The target is a winged helix-turn-helix domain-containing protein from Halobacteria.

Target sequence: MTATQTDIHLSPTDEAILDEIDAHGRATTTLIARVIDKNEQHVRDRVKRLVEHGVLMTVAPHLYDRPEAARDYLPADEFDD

Starting nanobody (VHH), numbered sequentially along the chain: QVQLVESGGGSVQAGGSLRLSCAASGVIDSIVQLGWFRQAPGKQREFVAAIVVRNGNAYYADSVKGRFTITRDNAKNTMYLQMDSLKPEDTAVYYCNAVDNSSPYGLDFYWGQGTQVTVSS

Predicted structure:
């Protein structure tokens, strides 16, 4: 293992969080914790790490989404007149 | 802790452009996201755009994609929102926002005072 994989390694809980957001869109940690049957503080800790590393972002207080979902929009350089 | 100061708001005709600025100061080492929200009269504050600090990637609400561009000046701790092709529906108070991860209890949100943008038809 190279030196950085642990810092960006996704735990099974991380994968469950991301799967929930991928399936149902932006979500709160309260909702995610209920759906994946985990302690809410544990989910909050994982989400904080995911946001710090740019895997998730906040789109409102306590509301999280994938950066890629918000980013799928192409900018004006699509030659859209 | 973190202080945010907006500027650049004003009145413009539909189809026009404005550029908002947000200067961040104070303890900024733990900021992980910078962005803009807006609040029209009688509505909830809504997400407009954000930059993820770690990678510099920008993200936009569907309602502003293709018209607004968020950028950051690394040297001045200043973020910008270029707003083009403005519509009356964009009329709102625009708030600069910073997301801080220094607390063990989660992410803290900081807000500026807001700057009014008015788009007349």
């Amino acid at each position: 293992m190279t030196a950085t994989q642990t810092d960006i390694h996704l735990s099974p809980t991380d994968e469950a969080i991301l799967d929930e957001i991928d399936a149902h869109g932006r979500a709160t940690t309260t909702l995610i914790a209920r759906v994946i049957d985990k302690n809410e503080q544990h989910v909050r800790d994982r989400v904080k790490r995911l946001v710090e590393h740019g895997v998730l972002m906040t789109v409102a207080p306590h509301l999280y989404d994938r950066p890629e979902a918000a980013r799928d929009y192409l900018p004006a350089d699509e030659f859209d007149d | 802790q973190v202080q945010l100061v907006e500027s650049g708001g004003g009145s413009v005709q539909a189809g026009g452009s404005l550029r908002l600025s947000c200067a961040a100061s104070g303890v900024i080492d733990s900021i992980v996201q910078l962005g803009w929200f807006r609040q029209a009269p009688g509505k909830q504050r809504e997400f407009v755009a954000a930059i993820v600090v770690r990678n510099g990637n920008a993200y936009y609400a569907d309602s502003v994609k293709g018209r607004f561009t968020i950028t950051r000046d690394n040297a001045k701790n200043t973020m910008y929102l270029q707003m083009d092709s403005l519509k009356p529906e964009d009329t709102a108070v625009y708030y600069c926002n910073a997301v801080d991860n220094s607390s063990p209890y989660g992410l803290d949100f900081y807000w500026g005072q807001g700057t009014q943008v008015t788009v007349s038809s």

All structures and binding outcomes here are computed predictions, with no measured affinities behind them.

## Trial 1: F109H

F109H in CDR3 is predicted to bind more tightly than the starting design. The phenylalanine rests against target T58, A60 and P61. Histidine stays against T58 and P61 and also hydrogen bonds to T58, while binder Q33 gives up its bond to that side chain and binder V99 moves into contact. A ring with polar atoms probably suits the hydroxyl on this target strand. The variant becomes the template, the best design so far, on which further substitutions are made.

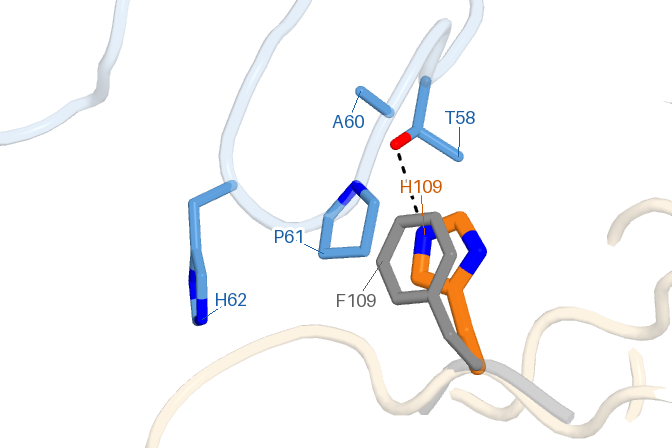
F109H near target T58, A60, P61 and H62, with the old side chain gray, the new one orange and target residues blue. The close-ups each come from a single predicted structure, whose polar contacts are dashed; a bond that most other predictions lack is treated as absent in the text.

## Trial 2: G106D and L107T

With G106D and L107T in CDR3, predicted binding is improved. The glycine only grazes target R44 and K48, whereas aspartate hydrogen bonds to target H62 and Y64. Threonine trades leucine's contacts with target K48, V51 and Y64 for side-chain and backbone hydrogen bonds to Y64. The backbone bond to target K48 passes from binder N101 to Y105, and binder R54 loses a salt bridge to target E52. The new polar contacts plausibly outweigh the losses, though neither substitution is tested alone. Both enter the template.

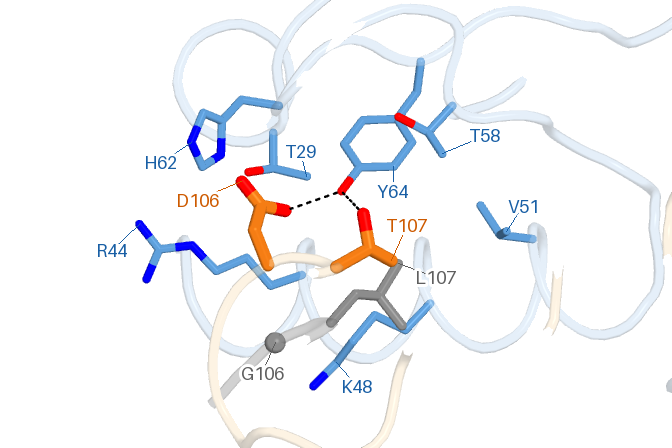
G106D and L107T among target R44, K48, V51, H62 and Y64.

## Trial 3: S103K

S103K in CDR3 is computed to be unfavorable. Both residues hydrogen bond to target K48 through their backbone, but binder T107 loses its backbone bond to target Y64. A long, positive side chain near another lysine may unsettle the loop. The template keeps serine.

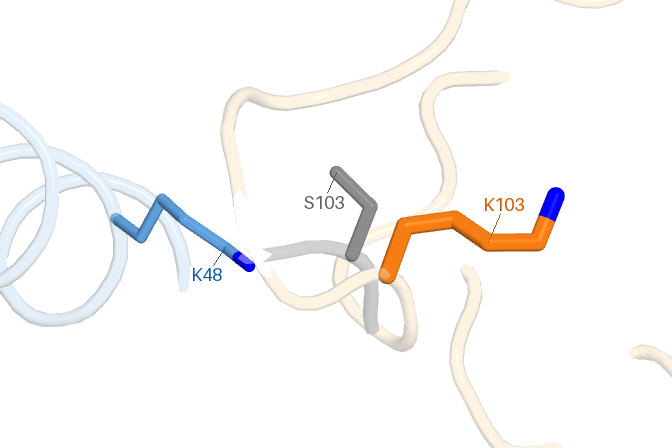
S103K beside target K48.

## Trial 4: Y59W and D106Q

Combining Y59W in CDR2 with D106Q in CDR3 gives a predicted loss. Tryptophan covers target M57 and P67 as tyrosine does. Glutamine retains the hydrogen bond to target H62 but not the one to Y64. Binder R54 regains its salt bridge to target E52, and binder N101 replaces Y105 in bonding to target K48. Losing aspartate's charge and Y64 bond could explain the result, but so could the larger ring. Neither is kept.

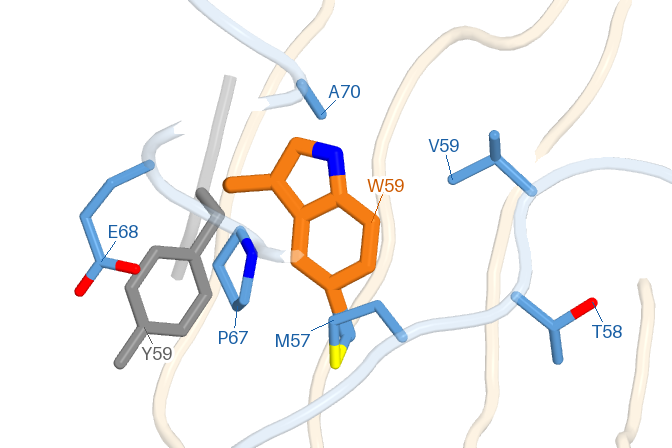
Y59W near target M57, V59 and P67.

## Trial 5: P104L, Y105F and D106K

The CDR3 substitutions P104L, Y105F and D106K are predicted to diminish binding sharply. In the template, the backbones of P104 and Y105 bond to target Q41 and K48, and D106 bonds to target H62 and Y64. The variant cannot be placed reliably on the target, so its contacts are unknown. Removing proline's rigidity and reversing a charge near target R44 and K48 are both plausible causes. The template stands.

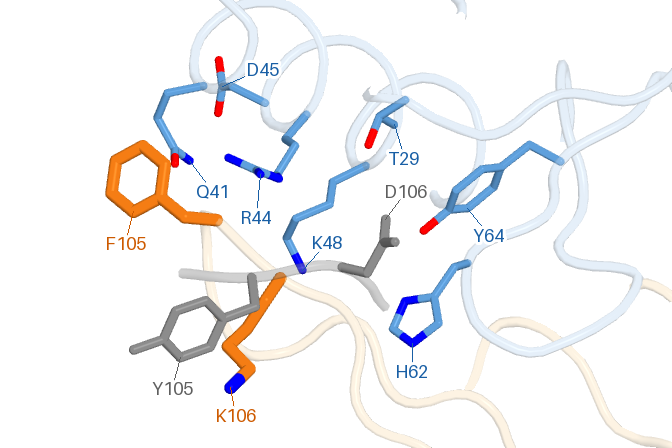
D106K and Y105F with target Q41, R44, K48, H62 and Y64.

## Trial 6: A50Y and Y105D

Predicted binding is essentially unchanged by A50Y in CDR2 and Y105D in CDR3. The new tyrosine lies against target M57, which alanine hardly reaches, but binder Y59 loses that contact, so one ring seems to stand in for another. Aspartate preserves the backbone bond to target K48. Added contacts from binder F47, D106 and H109 bring no evident benefit, and the variant is set aside.

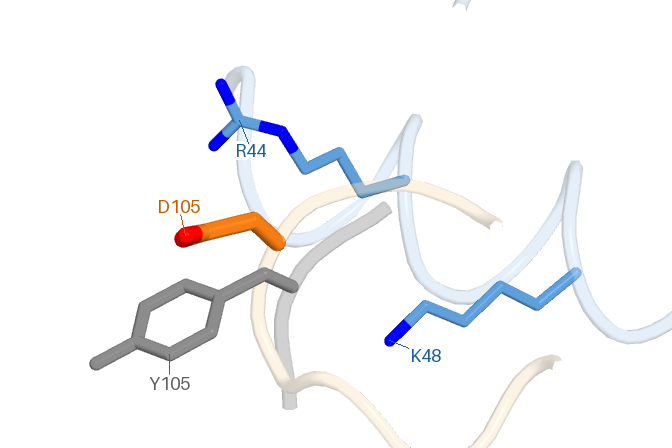
Y105D near target R44 and K48.

## Trial 7: V52A, N57Q and Y59G

V52A, N57Q and Y59G, all in CDR2, produce a large predicted gain. Alanine largely withdraws from valine's contact with target G54, and glycine nearly vacates tyrosine's place on target M57 and P67. Glutamine reaches target G54 and P67, where asparagine has no lasting contact. Binder A50 now meets target M57, and binder N55 hydrogen bonds to the backbone of target H53. Removing bulk may let CDR2 settle closer, although the individual contributions are unresolved. All three join the template.

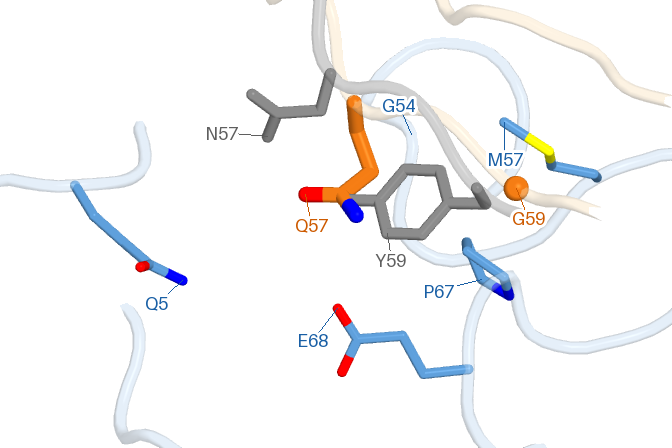
Y59G and N57Q facing target G54, M57, P67 and E68.

## Trial 8: G59Y, D106G and T107L

The variant carrying G59Y, D106G and T107L, each a return to the starting residue, is predicted to bind more weakly. Tyrosine contacts target M57, V59 and D65 through P67, and hydrogen bonds to target R26 and D65, but binder A50 leaves M57. In CDR3, the bonds to target H62 and Y64 vanish, as does binder Y105's bond to target K48, while leucine leans on K48 and V51. The tyrosine's broad contact evidently does not make this combination competitive, and the template is retained.

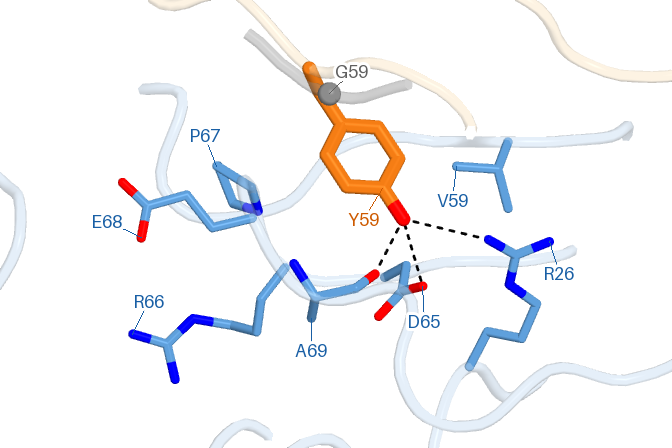
G59Y among target R26, V59, D65, R66 and P67.

## Trial 9: L34M and Y105S

L34M in CDR1 and Y105S in CDR3 leave predicted binding about the same. Neither leucine nor methionine engages the target consistently. Serine makes the same bond to target K48 as tyrosine, through backbone atoms that need no particular side chain. The pair is not adopted.

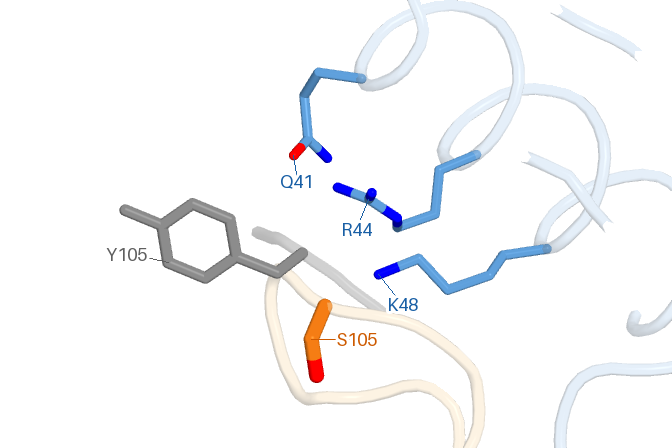
Y105S near target Q41, R44 and K48.

## Trial 10: N55L and N101K

Together, N55L in CDR2 and N101K in CDR3 are computed to be strongly unfavorable. Leucine lacks the amide with which asparagine bonds to the backbone of target H53. Lysine contacts target E52 instead of K48. Binder P104 loses its bond to target Q41, and binder H109 loses both its bond to target T58 and its contact with P61. The disruption thus spans both loops and cannot be assigned to one substitution. Both asparagines stay.

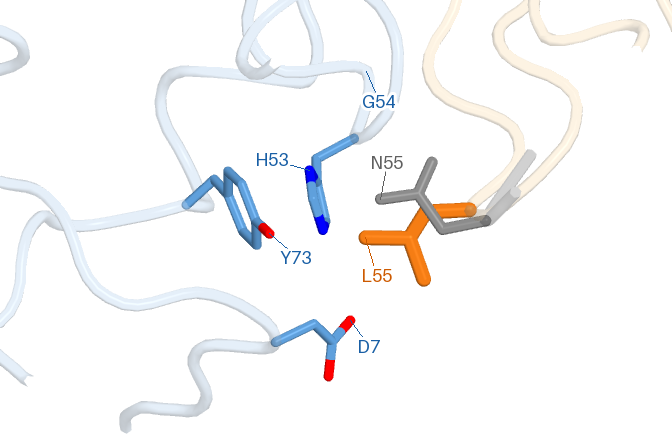
N55L near target D7, H53, G54 and Y73.

## Trial 11: N55Q, A58F and N101H

Predicted binding is greatly reduced by N55Q and A58F in CDR2 with N101H in CDR3. The nanobody shifts on the target. Glutamine touches target H53 and G54 without asparagine's hydrogen bond, F58 forms a backbone-to-backbone bond with target E68, and histidine contacts target K48 and V51 and bonds to E52. Binder D106 gains a backbone bond to K48, but binder P104 and Y105 lose theirs to target Q41 and K48, and binder R54 leaves target H53. The larger residues may be forcing a poorer fit, and none is kept.

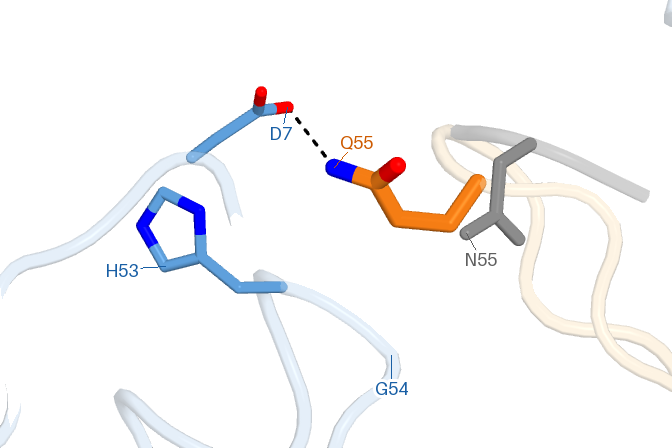
N55Q near target D7, H53 and G54, with the old binder laid onto the new pose.

## Trial 12: Y105D and T107L

Y105D with T107L in CDR3 is computed to be roughly neutral. Aspartate maintains the backbone bond to target K48. Leucine exchanges threonine's hydrogen bond to target Y64 for contact with K48 and V51, and binder P104 loses its bond to target Q41. Position 107 appears to accept either a polar or a hydrophobic solution, at least alongside D106. The template does not change.

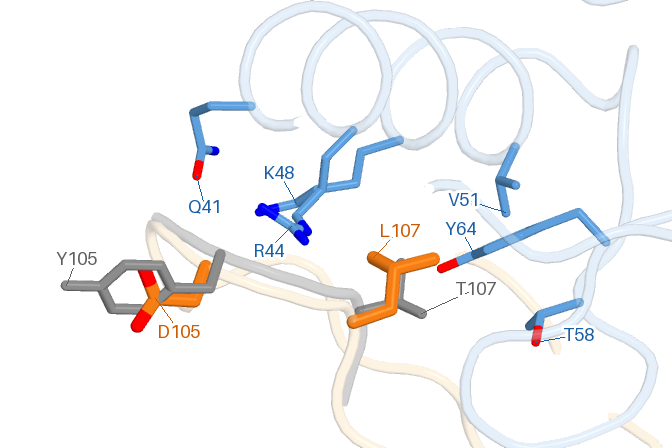
T107L and Y105D with target R44, K48, V51 and Y64.

## Trial 13: Y105S

Y105S alone makes no appreciable difference to predicted binding. The backbone bond to target K48 persists, and binder framework residue K65 comes into contact with target E68. This isolated test suggests that the tyrosine ring is dispensable, but the template keeps it.

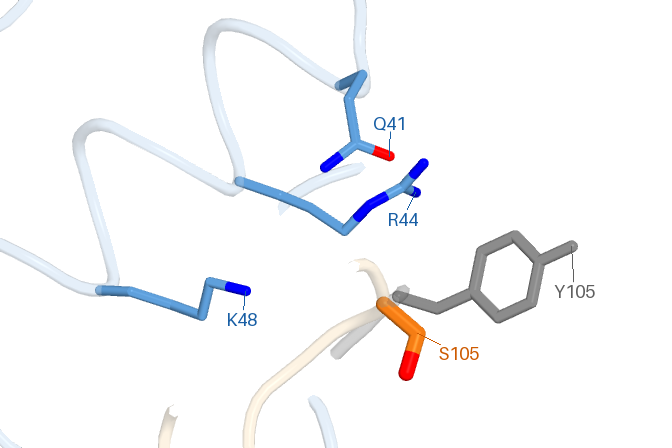
Y105S beside target Q41, R44 and K48.

## Trial 14: A58L, N101R and Y105S

A large predicted loss follows A58L in CDR2 with N101R and Y105S in CDR3. The nanobody shifts, L58 bonds backbone to backbone with target E68, and arginine forms a salt bridge with target E52 in place of asparagine's K48 contact. Binder residues 104, 105 and 107 lose their bonds to target Q41, K48 and Y64, respectively, and binder F37 leaves target A60. Since Y105S alone is neutral, the added bulk at 58 or 101 is the likelier cause. The variant is dropped.

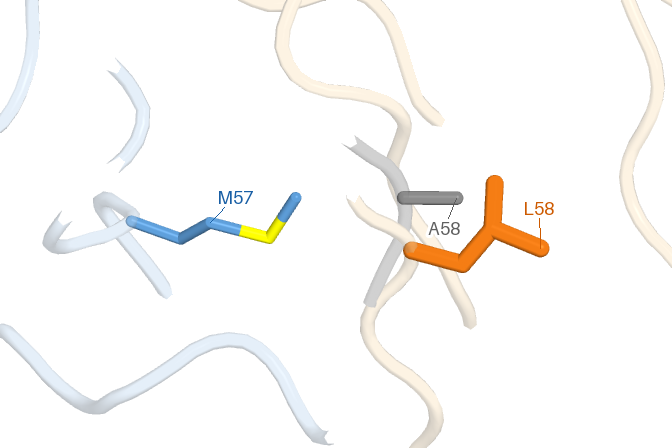
A58L beside target M57.

## Trial 15: Q33I and H109V

With Q33I in CDR1 and H109V in CDR3, the nanobody is predicted to bind far more weakly. In the template, Q33 touches target M57 and bonds to the backbone of T58, while H109 bonds to T58 and covers A60 and P61. No dependable binding arrangement emerges for the variant. Neither new side chain can hydrogen bond, which suggests that this strand needs polar partners. Q33 and H109 remain.

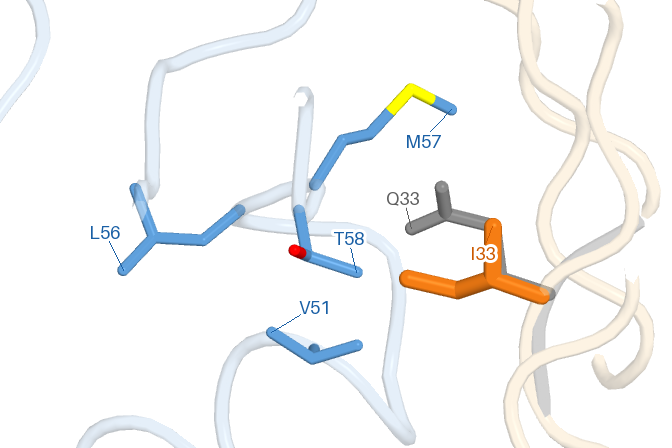
Q33I near target V51, L56, M57 and T58, with the variant laid onto the earlier design's pose.

## Trial 16: S103I and Y105W

S103I and Y105W in CDR3 are predicted to diminish binding. Both positions lose their backbone bonds to target K48, and binder P104 loses its bond to target Q41. Isoleucine scarcely reaches K48, while tryptophan lies against target R44 and H62. Bulkier side chains probably pull the loop's backbone away from the target helix. Neither is carried forward.

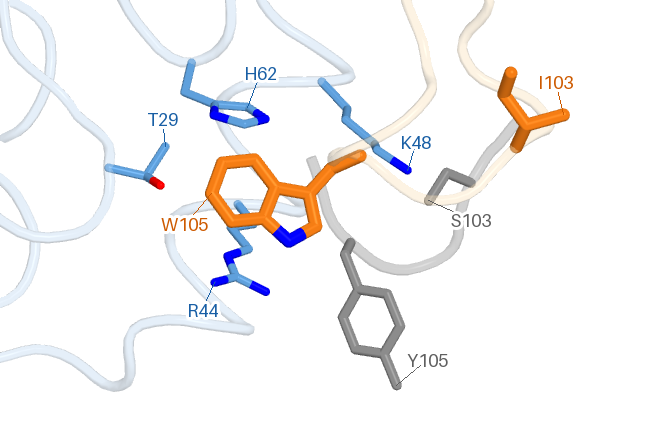
Y105W and S103I near target R44, K48 and H62, with the old binder laid onto the new pose.

## Trial 17: Q57I, V99Q and D106T

Q57I in CDR2 with V99Q and D106T in CDR3 is computed to be highly unfavorable. In a shifted pose, isoleucine keeps contact with target P67 but not G54. Q99 adds a hydrogen bond to target T58, and binder Q33 moves from target M57 toward T58. T106 replaces aspartate's bonds to target H62 and Y64 with a backbone bond to K48, while binder Y105 and T107 lose their bonds to K48 and Y64. The disrupted CDR3 network is a plausible cause, and the template stands.

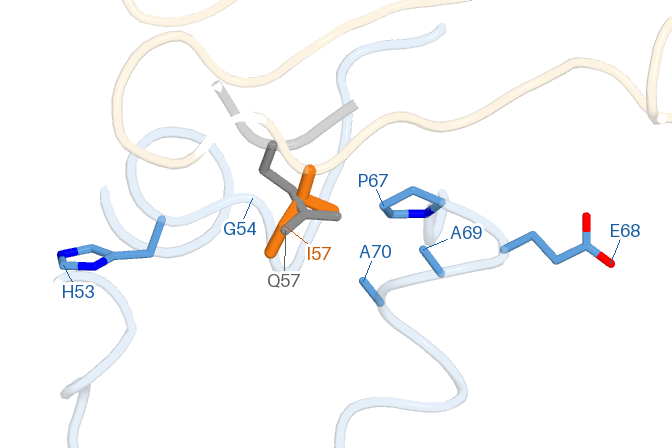
Q57I near target G54, P67, E68 and A69.

## Trial 18: I28T and Y105S

I28T in CDR1 with Y105S in CDR3 is predicted to boost binding. Residue 28 has no persistent target contact before or after. Serine keeps the backbone bond to target K48, and binder K65 meets target E68, just as with Y105S alone. That comparison points to I28T or the pairing, but the contacts do not explain the gain. Both enter the template.

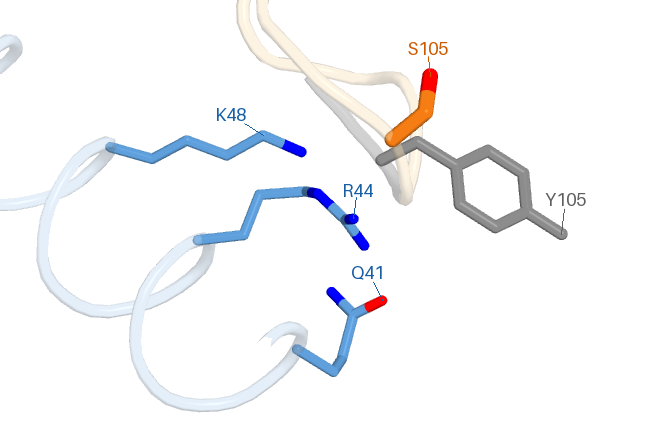
Y105S with target Q41, R44 and K48.

## What the predictions favor

The best design carries I28T, V52A, N57Q, Y59G, Y105S, G106D, L107T and F109H, and is predicted to bind far more tightly than the start, with a confidently modelled interface.

Final sequence: QVQLVESGGGSVQAGGSLRLSCAASGVTDSIVQLGWFRQAPGKQREFVAAIAVRNGQAGYADSVKGRFTITRDNAKNTMYLQMDSLKPEDTAVYYCNAVDNSSPSDTDHYWGQGTQVTVSS

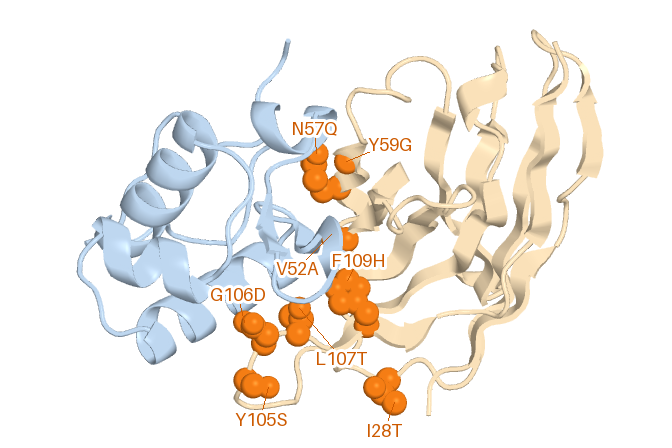
The final complex, with the target pale blue, the binder pale orange and side chains that differ from the start as orange spheres.

Along the target's M57 to P61 stretch, the predictions favor hydrogen-bonding side chains at binder 33 and 109, directed at T58. Hydrophobic binder residues F37, F47, A50 and V99 surround them.

In CDR3, the backbone of binder 103 to 105 bonds to target Q41 and K48. Serine suits 103, while 105 accepts serine, aspartate or tyrosine. Aspartate is favored at 106, where it finally bonds to target T29 and H62 and forms a salt bridge with R44. Every variant replacing it fares worse, though always alongside other substitutions. T107 bonds to target Y64, but leucine can be tolerated there.

In CDR2, the favored combination has small residues at 52, 58 and 59, N55 bonding to the target H53 backbone, and Q57 reaching target G54, A69 and Y73. Binder R54 and K65 form salt bridges with target D7 and E68.

The predictions discourage lysine at binder 103 and combinations that enlarge 58 or 101, replace N55, or remove the polar groups at both 33 and 109. New contacts with target E52 do not rescue variants that lose CDR3's established hydrogen bonds.